# A minibinder against signal peptidase I

Our target is signal peptidase I from an unclassified Nitrospirota bacterium, possibly just one domain of it. Enzymes of this family cut signal peptides from exported proteins.

Here is the target sequence: MMKFFTLPFTGYSMYPCLKPGDRLIVRKVPPACLEVGDMIAVRNTYGRLMVHRLIKRIGLKCGMTKGDALLAPDPERVDLSKAAGKVELIVRRRRLISVASGPRSRFKRLYAALSRMGLTPGALEFKAKNVLKRILPFQKRVEPNQE

And here is our starting design, a helical binder of 94 residues: PSLVEQAPELFRSVIRLIEAGVSPGEAENAINELISFLLIILKNAKNREEYEKHERTVVRLVDIVSDLGLGKITLEETIEKLKEALEDYIKANG

Structure prediction before any mutation:
């Protein structure tokens, strides 16, 4: 039987795929079922669950993750045997959004590569806002994602 | 019996478990099991009406379990909300 749990999401680290206020439905899966391009729930060094994109597998048990809207991959490798699962559905504005039916699911490895290179819409928007801050003399600062 | 026919009894079983006095974490686990069951029904929905009924119910349950996990509602309030969700689920056309 498929097993799921729910996880509230906040911050902008996975923008625009995940947005603040989303509720995530995470499927518990064996580590071998986690694929490059999946958004996975893993514990960070402070013991808190975070959701970032798996951008590379290193052997059977280790992976690299990145927030799509962040400039760099997460500095620590993740133990995939301890991953809590992968995001399958998003509750947003009273709707269920399926991750599996989107175009990103068909081209997961390509999207993971774009994320790794900082070429996702969220990362490009972040870079563009920093350029605008340098051009415009006064602009209210927008904090980057703090996840 | 079909999964749709089994859903109300699973719903009632979750409510009874929480009424029997469990930790918030145990209540969250039970609600997540119910969500998992309803998601199987939703995936195999036979028509648009059945899909939308189960989508609404799943969204409602996700909101309940999220509020419980964040400490925004008590176990007693969770039970009340689950009972309301079950009543509405039974009344909805499949």
């Amino acid at each position: 039987m498929m097993k799921f749990f729910t996880l509230p999401f906040t911050g902008y680290s996975m923008y625009p795929c995940l947005k603040p206020g989303d509720r995530l439905i995470v499927r518990k899966v064996p580590p071998a079922c986690l694929e490059v391009g999946d958004m996975i729930a893993v514990r960070n060094t402070y013991g808190r669950l975070m959701v970032h994109r798996l951008i590379k597998r290193i052997g059977l048990k280790c992976g690299m993750t990145k927030g799509d809207a962040l400039l760099a991959p997460d500095p620590e490798r993740v133990d995939l045997s301890k991953a809590a699962g992968k995001v399958e559905l998003i509750v947003r504005r009273r709707r269920l959004i399926s991750v599996a039916s989107g175009p990103r699911s068909r081209f997961k490895r390509l999207y993971a590569a774009l994320s790794r290179m900082g070429l996702t819409p969220g990362a490009l928007e972040f870079k563009a806002k920093n350029v605008l801050k340098r051009i415009l003399p006064f602009q209210k600062r927008v904090e980057p994602n703090q996840e | 019996p079909s999964l749709v026919e089994q859903a109300p009894e699973l719903f009632r079983s979750v409510i009874r478990l929480i009424e029997a006095g469990v930790s918030p974490g145990e209540a969250e686990n039970a609600i997540n099991e119910l969500i998992s069951f309803l998601l199987i029904i939703l995936k195999n929905a036979k028509n648009r009406e059945e899909y939308e009924k189960h989508e609404r119910t799943v969204v409602r349950l996700v909101d309940i379990v999220s509020d419980l996990g964040l400490g925004k509602i008590t176990l007693e309030e969770t039970i009340e909300k689950l009972k309301e969700a079950l009543e509405d689920y039974i009344k909805a056309n499949g």

The site is mostly strands, with hydrophobic target residues such as Phe4, Phe5, Ile25, Leu89, Val91 and Leu96 among the basic Lys3, Arg23, Arg94 and Arg95. The binder meets it with its second and third helices.

Every structure and binding outcome we discuss is a prediction from a modeled interface, with nothing measured. Each variant is built on the best design so far, which I call the baseline, and compared with it.

## The middle of the site

It seems that p.Val62Met, placed in the baseline, is unfavorable to predicted binding. Binder Val62, on helix 3, sits against target Thr6, Arg23, Ile25 and Val91. Methionine reaches the same residues, but other contacts go, including the hydrogen bond from binder Ser36 to the target's Phe4 backbone. The longer side chain may disturb the fit, so valine stays.

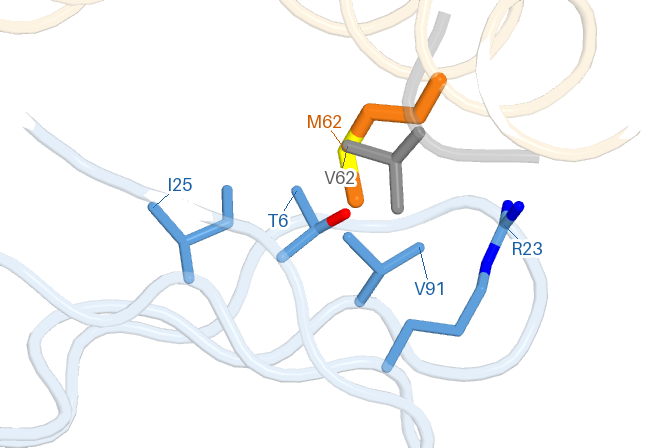
Here p.Val62Met is shown beside target Thr6, Arg23, Ile25 and Val91, with the old side chain gray, the new one orange and the target blue. The close-ups each come from a single predicted structure, whose polar contacts are dashed; the description keeps to bonds found in a majority of the models.

So here's the deal with p.Val59Asp: it is predicted to bind far worse. One turn earlier on that helix, binder Val59 nestles among target Val91, Arg94, Arg95 and Leu96. With aspartate, the model finds no reliable binding arrangement. Despite the nearby arginines, burying a charge against valine and leucine is probably too costly.

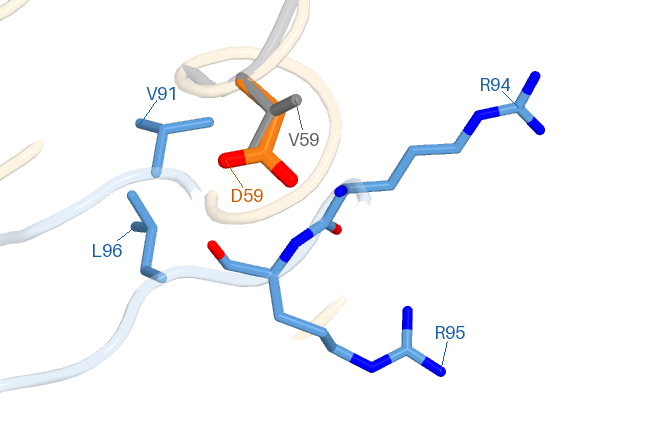
The p.Val59Asp variant is laid onto the baseline's pose, beside target Val91, Arg94, Arg95 and Leu96.

## Polar contacts with Lys3, Phe4 and Arg23

Computationally, the binder carrying p.Glu33Leu/p.Ser66Asp binds less favorably than the baseline. On helix 2, binder Glu33 forms a salt bridge with target Lys3, which leucine abandons. On helix 3, Asp66 trades serine's hydrogen bond to target Arg23 for a salt bridge and adds a hydrogen bond to Thr6. This variant alone cannot tell us which substitution is responsible.

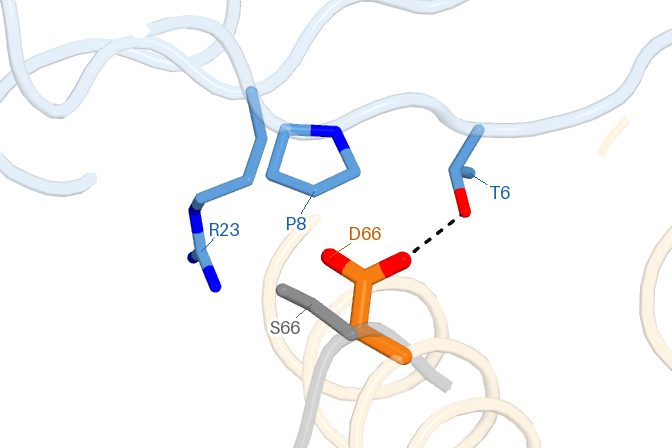
The p.Ser66Asp substitution appears with target Thr6, Pro8 and Arg23.

The substitution p.Ser36Leu looks highly unfavorable to predicted binding. Binder Ser36, on helix 2, hydrogen-bonds to the backbone of target Phe4, and with leucine no convincing complex emerges. Leucine has no hydroxyl to offer, and its bulk may crowd a close approach to the strand.

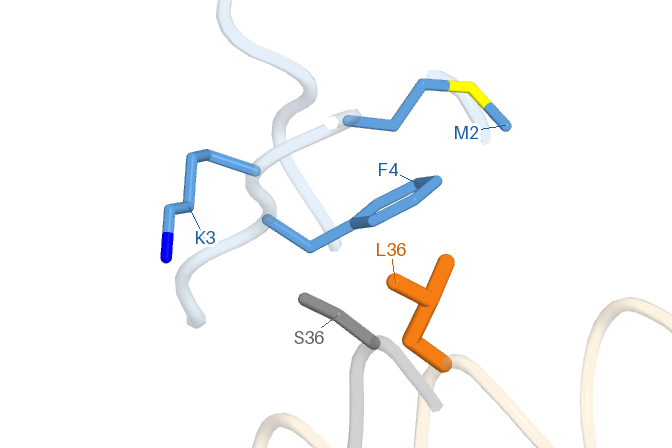
We see p.Ser36Leu near target Met2, Lys3 and Phe4.

What about p.Glu33Leu alone? It is predicted to bind the target worse. Again the salt bridge to target Lys3 goes, and leucine finds no lasting partner, which suggests that the charge pair matters. This substitution could account for the earlier double variant's decline, leaving the effect of Asp66 unsettled.

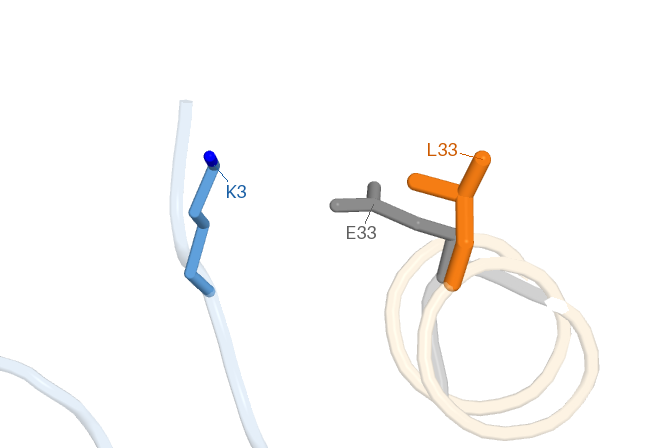
This view shows p.Glu33Leu with target Lys3.

## Around the binding face

Computationally, the binder carrying p.Tyr89Phe compares favorably with the baseline. Binder position 89 is on helix 4, and neither ring makes sustained contact with the target. Elsewhere, binder Asn32 gains a hydrogen bond to the backbone of target Thr6. Removing the hydroxyl might subtly adjust the helices, but the contacts offer no direct explanation. We carry Phe89 forward.

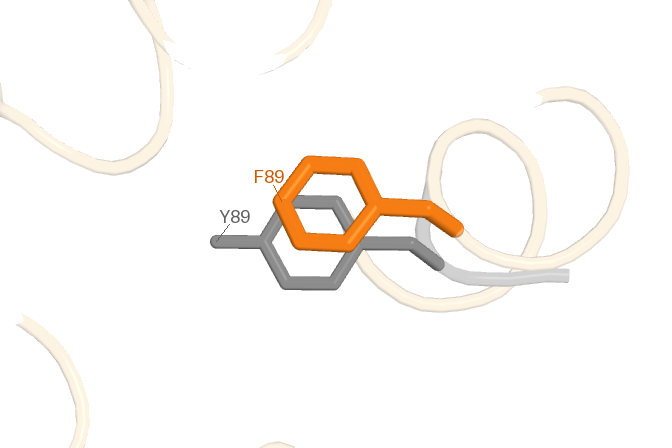
The p.Tyr89Phe substitution is shown with no target residue close enough to draw.

It seems that p.Gly69Met is inconsequential for predicted binding. Neither residue at this late position in helix 3 engages the target. Binder Asn32 loses its hydrogen bonds to target Thr6, and Ser66 fits less closely against target Arg23, with little apparent cost. We keep glycine.

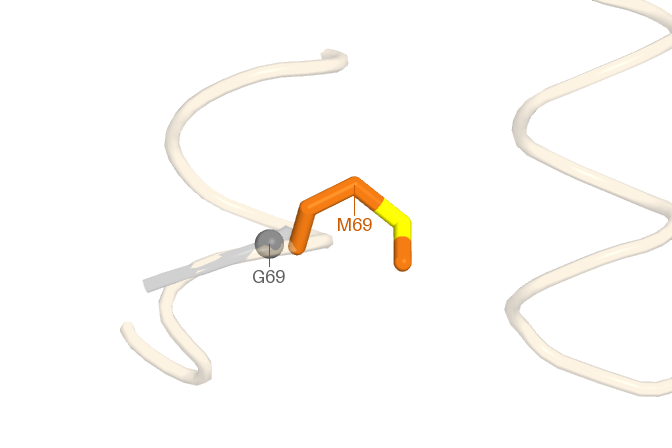
Here is p.Gly69Met, with no target residue within drawing range.

## The Arg95–Leu96 patch and the N-terminal strand

With p.Glu55Lys, the story is weaker predicted binding. Binder Glu55, on helix 3, lies against target Arg95 and Leu96, forming a salt bridge with the arginine and a hydrogen bond with the leucine's backbone. Lysine keeps only a nonpolar contact with Leu96, and binder Val58 and Val59 lose touch with that residue. Reversing the charge probably loosens the whole patch.

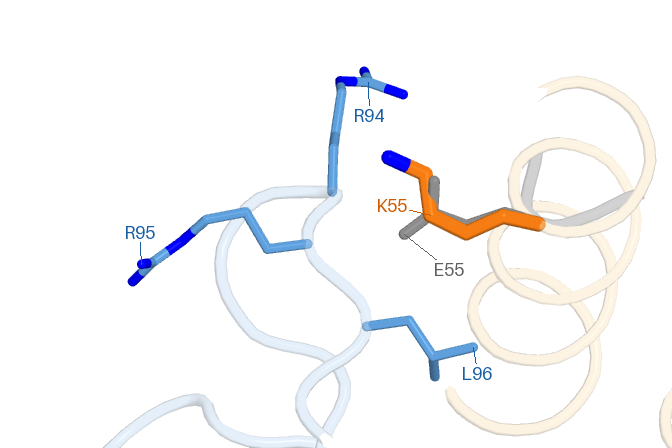
We see p.Glu55Lys beside target Arg94, Arg95 and Leu96.

In the calculations, the binder carrying p.Leu42Lys binds far less favorably than the baseline. Binder Leu42, on helix 2, only grazes target Leu96. Lysine makes fuller contact, but binder Glu55 loses its salt bridge to target Arg95, and Val58 parts from Leu96. A positive charge here may upset the neighboring interactions.

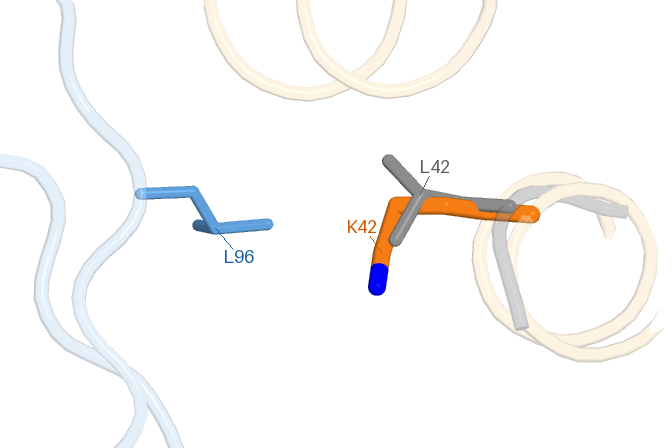
This view shows p.Leu42Lys with target Leu96.

The pair p.Ser36Asn/p.Leu70Asp appears strongly unfavorable to predicted binding. Binder Asn36 preserves the hydrogen bond to the target's Phe4 backbone and adds contact with Lys3 and Phe4. At the end of helix 3, Asp70 gives up leucine's contact with target Pro8, while binder Asn32 loses its bond to the Thr6 backbone. Crowding at 36 or lost nonpolar contact at 70 could be responsible; we cannot separate them.

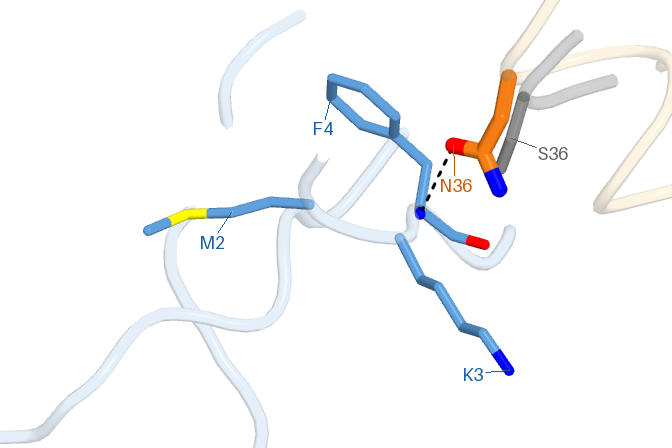
The p.Ser36Asn substitution appears with target Met2, Lys3 and Phe4.

So here's the deal with p.Glu55Phe: its predicted binding is far worse, and the model cannot place the binder with any certainty. An aromatic ring can make neither glutamate's salt bridge to target Arg95 nor its hydrogen bond to the Leu96 backbone. Together with the lysine result, this suggests a need for the carboxylate.

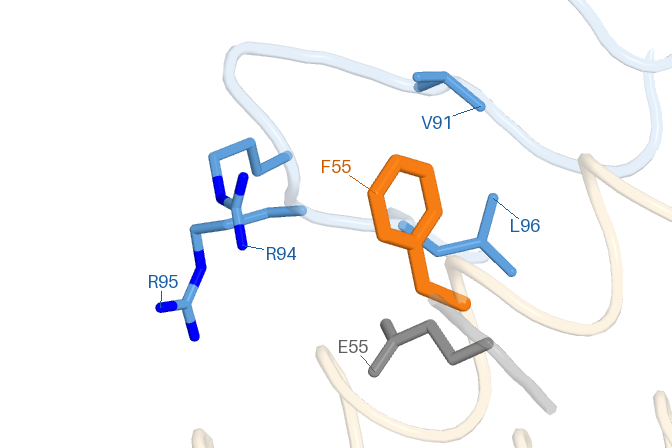
Here p.Glu55Phe is shown near target Val91, Arg94, Arg95 and Leu96.

Computationally, the binder carrying p.Glu52Asp binds comparably to the baseline. Both acids, a turn before binder Glu55, merely brush target Arg95, so length probably matters little here. Binder Asn32 loses its bond to the target's Thr6 backbone without evident penalty. Glu52 stays.

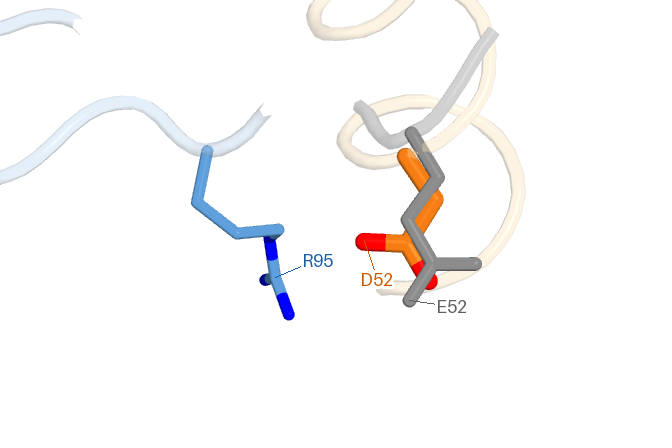
We see p.Glu52Asp beside target Arg95.

It seems that p.Asn32Asp is favorable to predicted binding. Binder Asn32, on helix 2, rests against target Phe5 and hydrogen-bonds to both the side chain and backbone of Thr6. Aspartate keeps the Phe5 contact and the side-chain bond but drops the backbone bond, and binder Leu70 slips off target Pro8. These losses don't explain the gain, though a negative charge may suit this basic site. Asp32 joins Phe89 in the baseline.

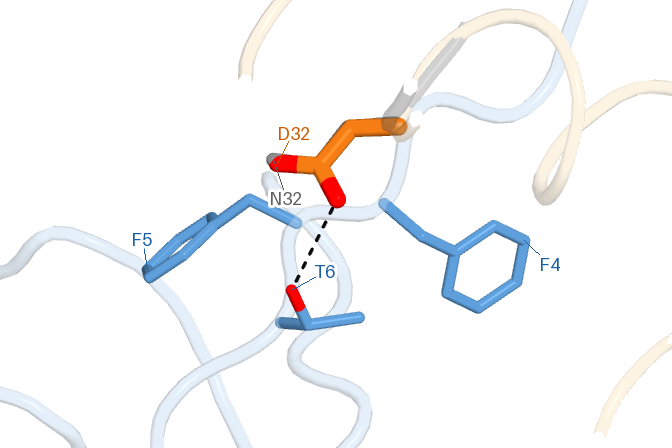
This view shows p.Asn32Asp with target Phe4, Phe5 and Thr6.

For p.Leu39Phe/p.Glu55Arg, the prediction is much poorer binding, with no dependable complex. In the baseline, binder Leu39 on helix 2 fits against target Phe4 and Leu89, where a ring might be too large. Arginine at 55 would face target Arg95 with a like charge. That fits our other results at 55, but the effect of Phe39 remains unknown.

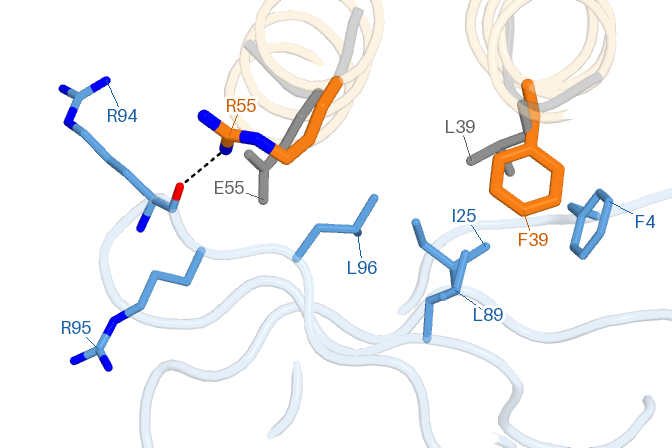
The p.Leu39Phe/p.Glu55Arg pair appears with target Phe4, Ile25, Leu89, Arg94, Arg95 and Leu96.

## Along helix 3, facing Pro8, Arg23 and Leu96

Computationally, the binder carrying p.Ser66Tyr is on a par with the baseline. Tyrosine gives up serine's hydrogen bond to target Arg23 but lies against both Arg23 and Pro8. Binder Leu39 picks up target Ile25, while binder Val62 loses Ile25 and Val65 loses target Thr6. The gains and losses may cancel, and we keep serine.

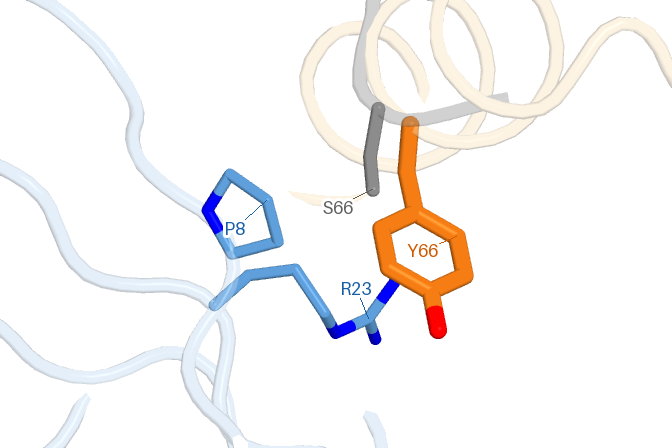
Here is p.Ser66Tyr beside target Pro8 and Arg23.

Placed in the baseline, p.Val58Ile/p.Ser66Val appears favorable to predicted binding. Binder Ile58 keeps valine's contact with target Leu96, while Val66 trades the hydrogen bond for nonpolar contact with target Pro8 and Arg23. Binder Asp67 gains a salt bridge to Arg23 and Leu70 returns to Pro8, although binder Glu33 and Ile40 ease away from target Lys3 and Met1, respectively. Compact hydrophobic side chains may seat the helix better, but neither substitution can take the credit alone. We carry both forward.

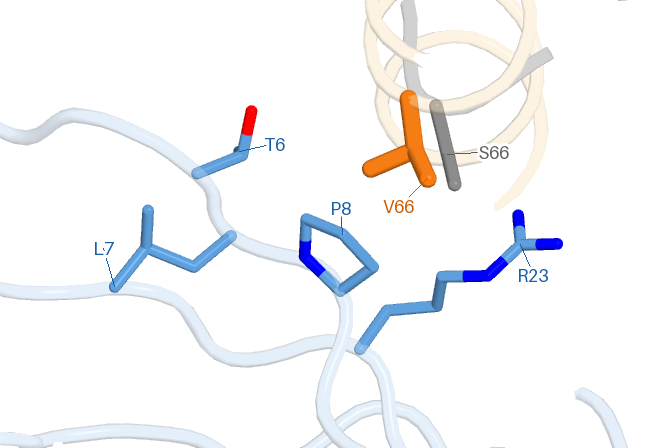
We see p.Ser66Val with target Thr6, Leu7, Pro8 and Arg23.

And here's the deal with p.Val59Tyr: it is predicted to bind worse. Tyrosine touches target Val91, Arg94 and Leu96, just as the binder's valine does, so the contacts alone don't explain the decline. Recalling aspartate, I infer that this spot prefers something both small and nonpolar. Valine stays.

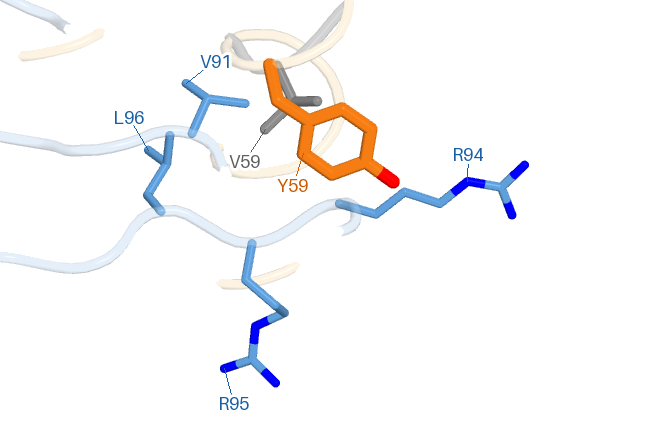
This view shows p.Val59Tyr near target Val91, Arg94, Arg95 and Leu96.

## The whole interface

Our best design carries p.Asn32Asp/p.Val58Ile/p.Ser66Val/p.Tyr89Phe. It is predicted to bind far better than the starting design, with a confidently modeled interface.

Here is its sequence: PSLVEQAPELFRSVIRLIEAGVSPGEAENAIDELISFLLIILKNAKNREEYEKHERTIVRLVDIVVDLGLGKITLEETIEKLKEALEDFIKANG

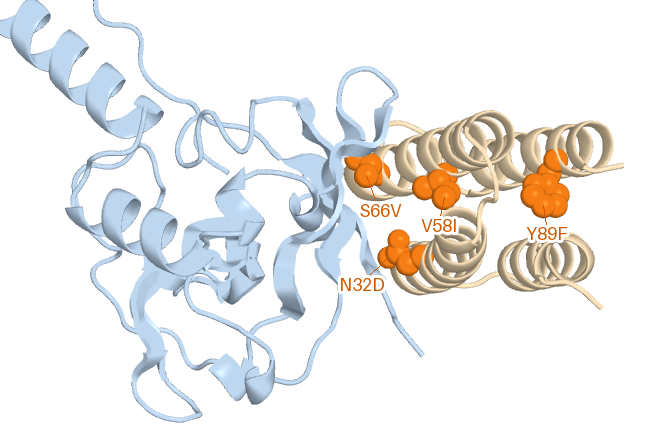
The final complex is shown with the target pale blue, the binder pale orange and the side chains that differ from the start as orange spheres.

So what does this target want? The predictions favor a compact hydrophobic center. Binder Val59 and Val62 cover target Val91 and its neighbors, Leu39 meets target Phe4 and Leu89, and Ile58 meets target Leu96. Further along, binder Val65 meets target Thr6, while Val66 and Leu70 cover Pro8. The evidence for Ile58 and Val66 applies only to the pair.

Around that center, the predictions favor well-placed polar groups, mostly acids. Binder Glu55 engages target Arg95 and the Leu96 backbone, Glu33 pairs with target Lys3, and Asp32 bonds to target Thr6. Binder Asp63 and Asp67 pair with target Arg23, though neither is varied here. Position 36 favors the small hydroxyl of serine against the target's Phe4 backbone, and away from the interface, binder position 89 favors phenylalanine over tyrosine for unclear reasons.

As for what to avoid, the predictions argue against extra bulk at binder positions 36, 59 and 62, an acid at 59, lysine at 42, and giving up the glutamates at 33 and 55.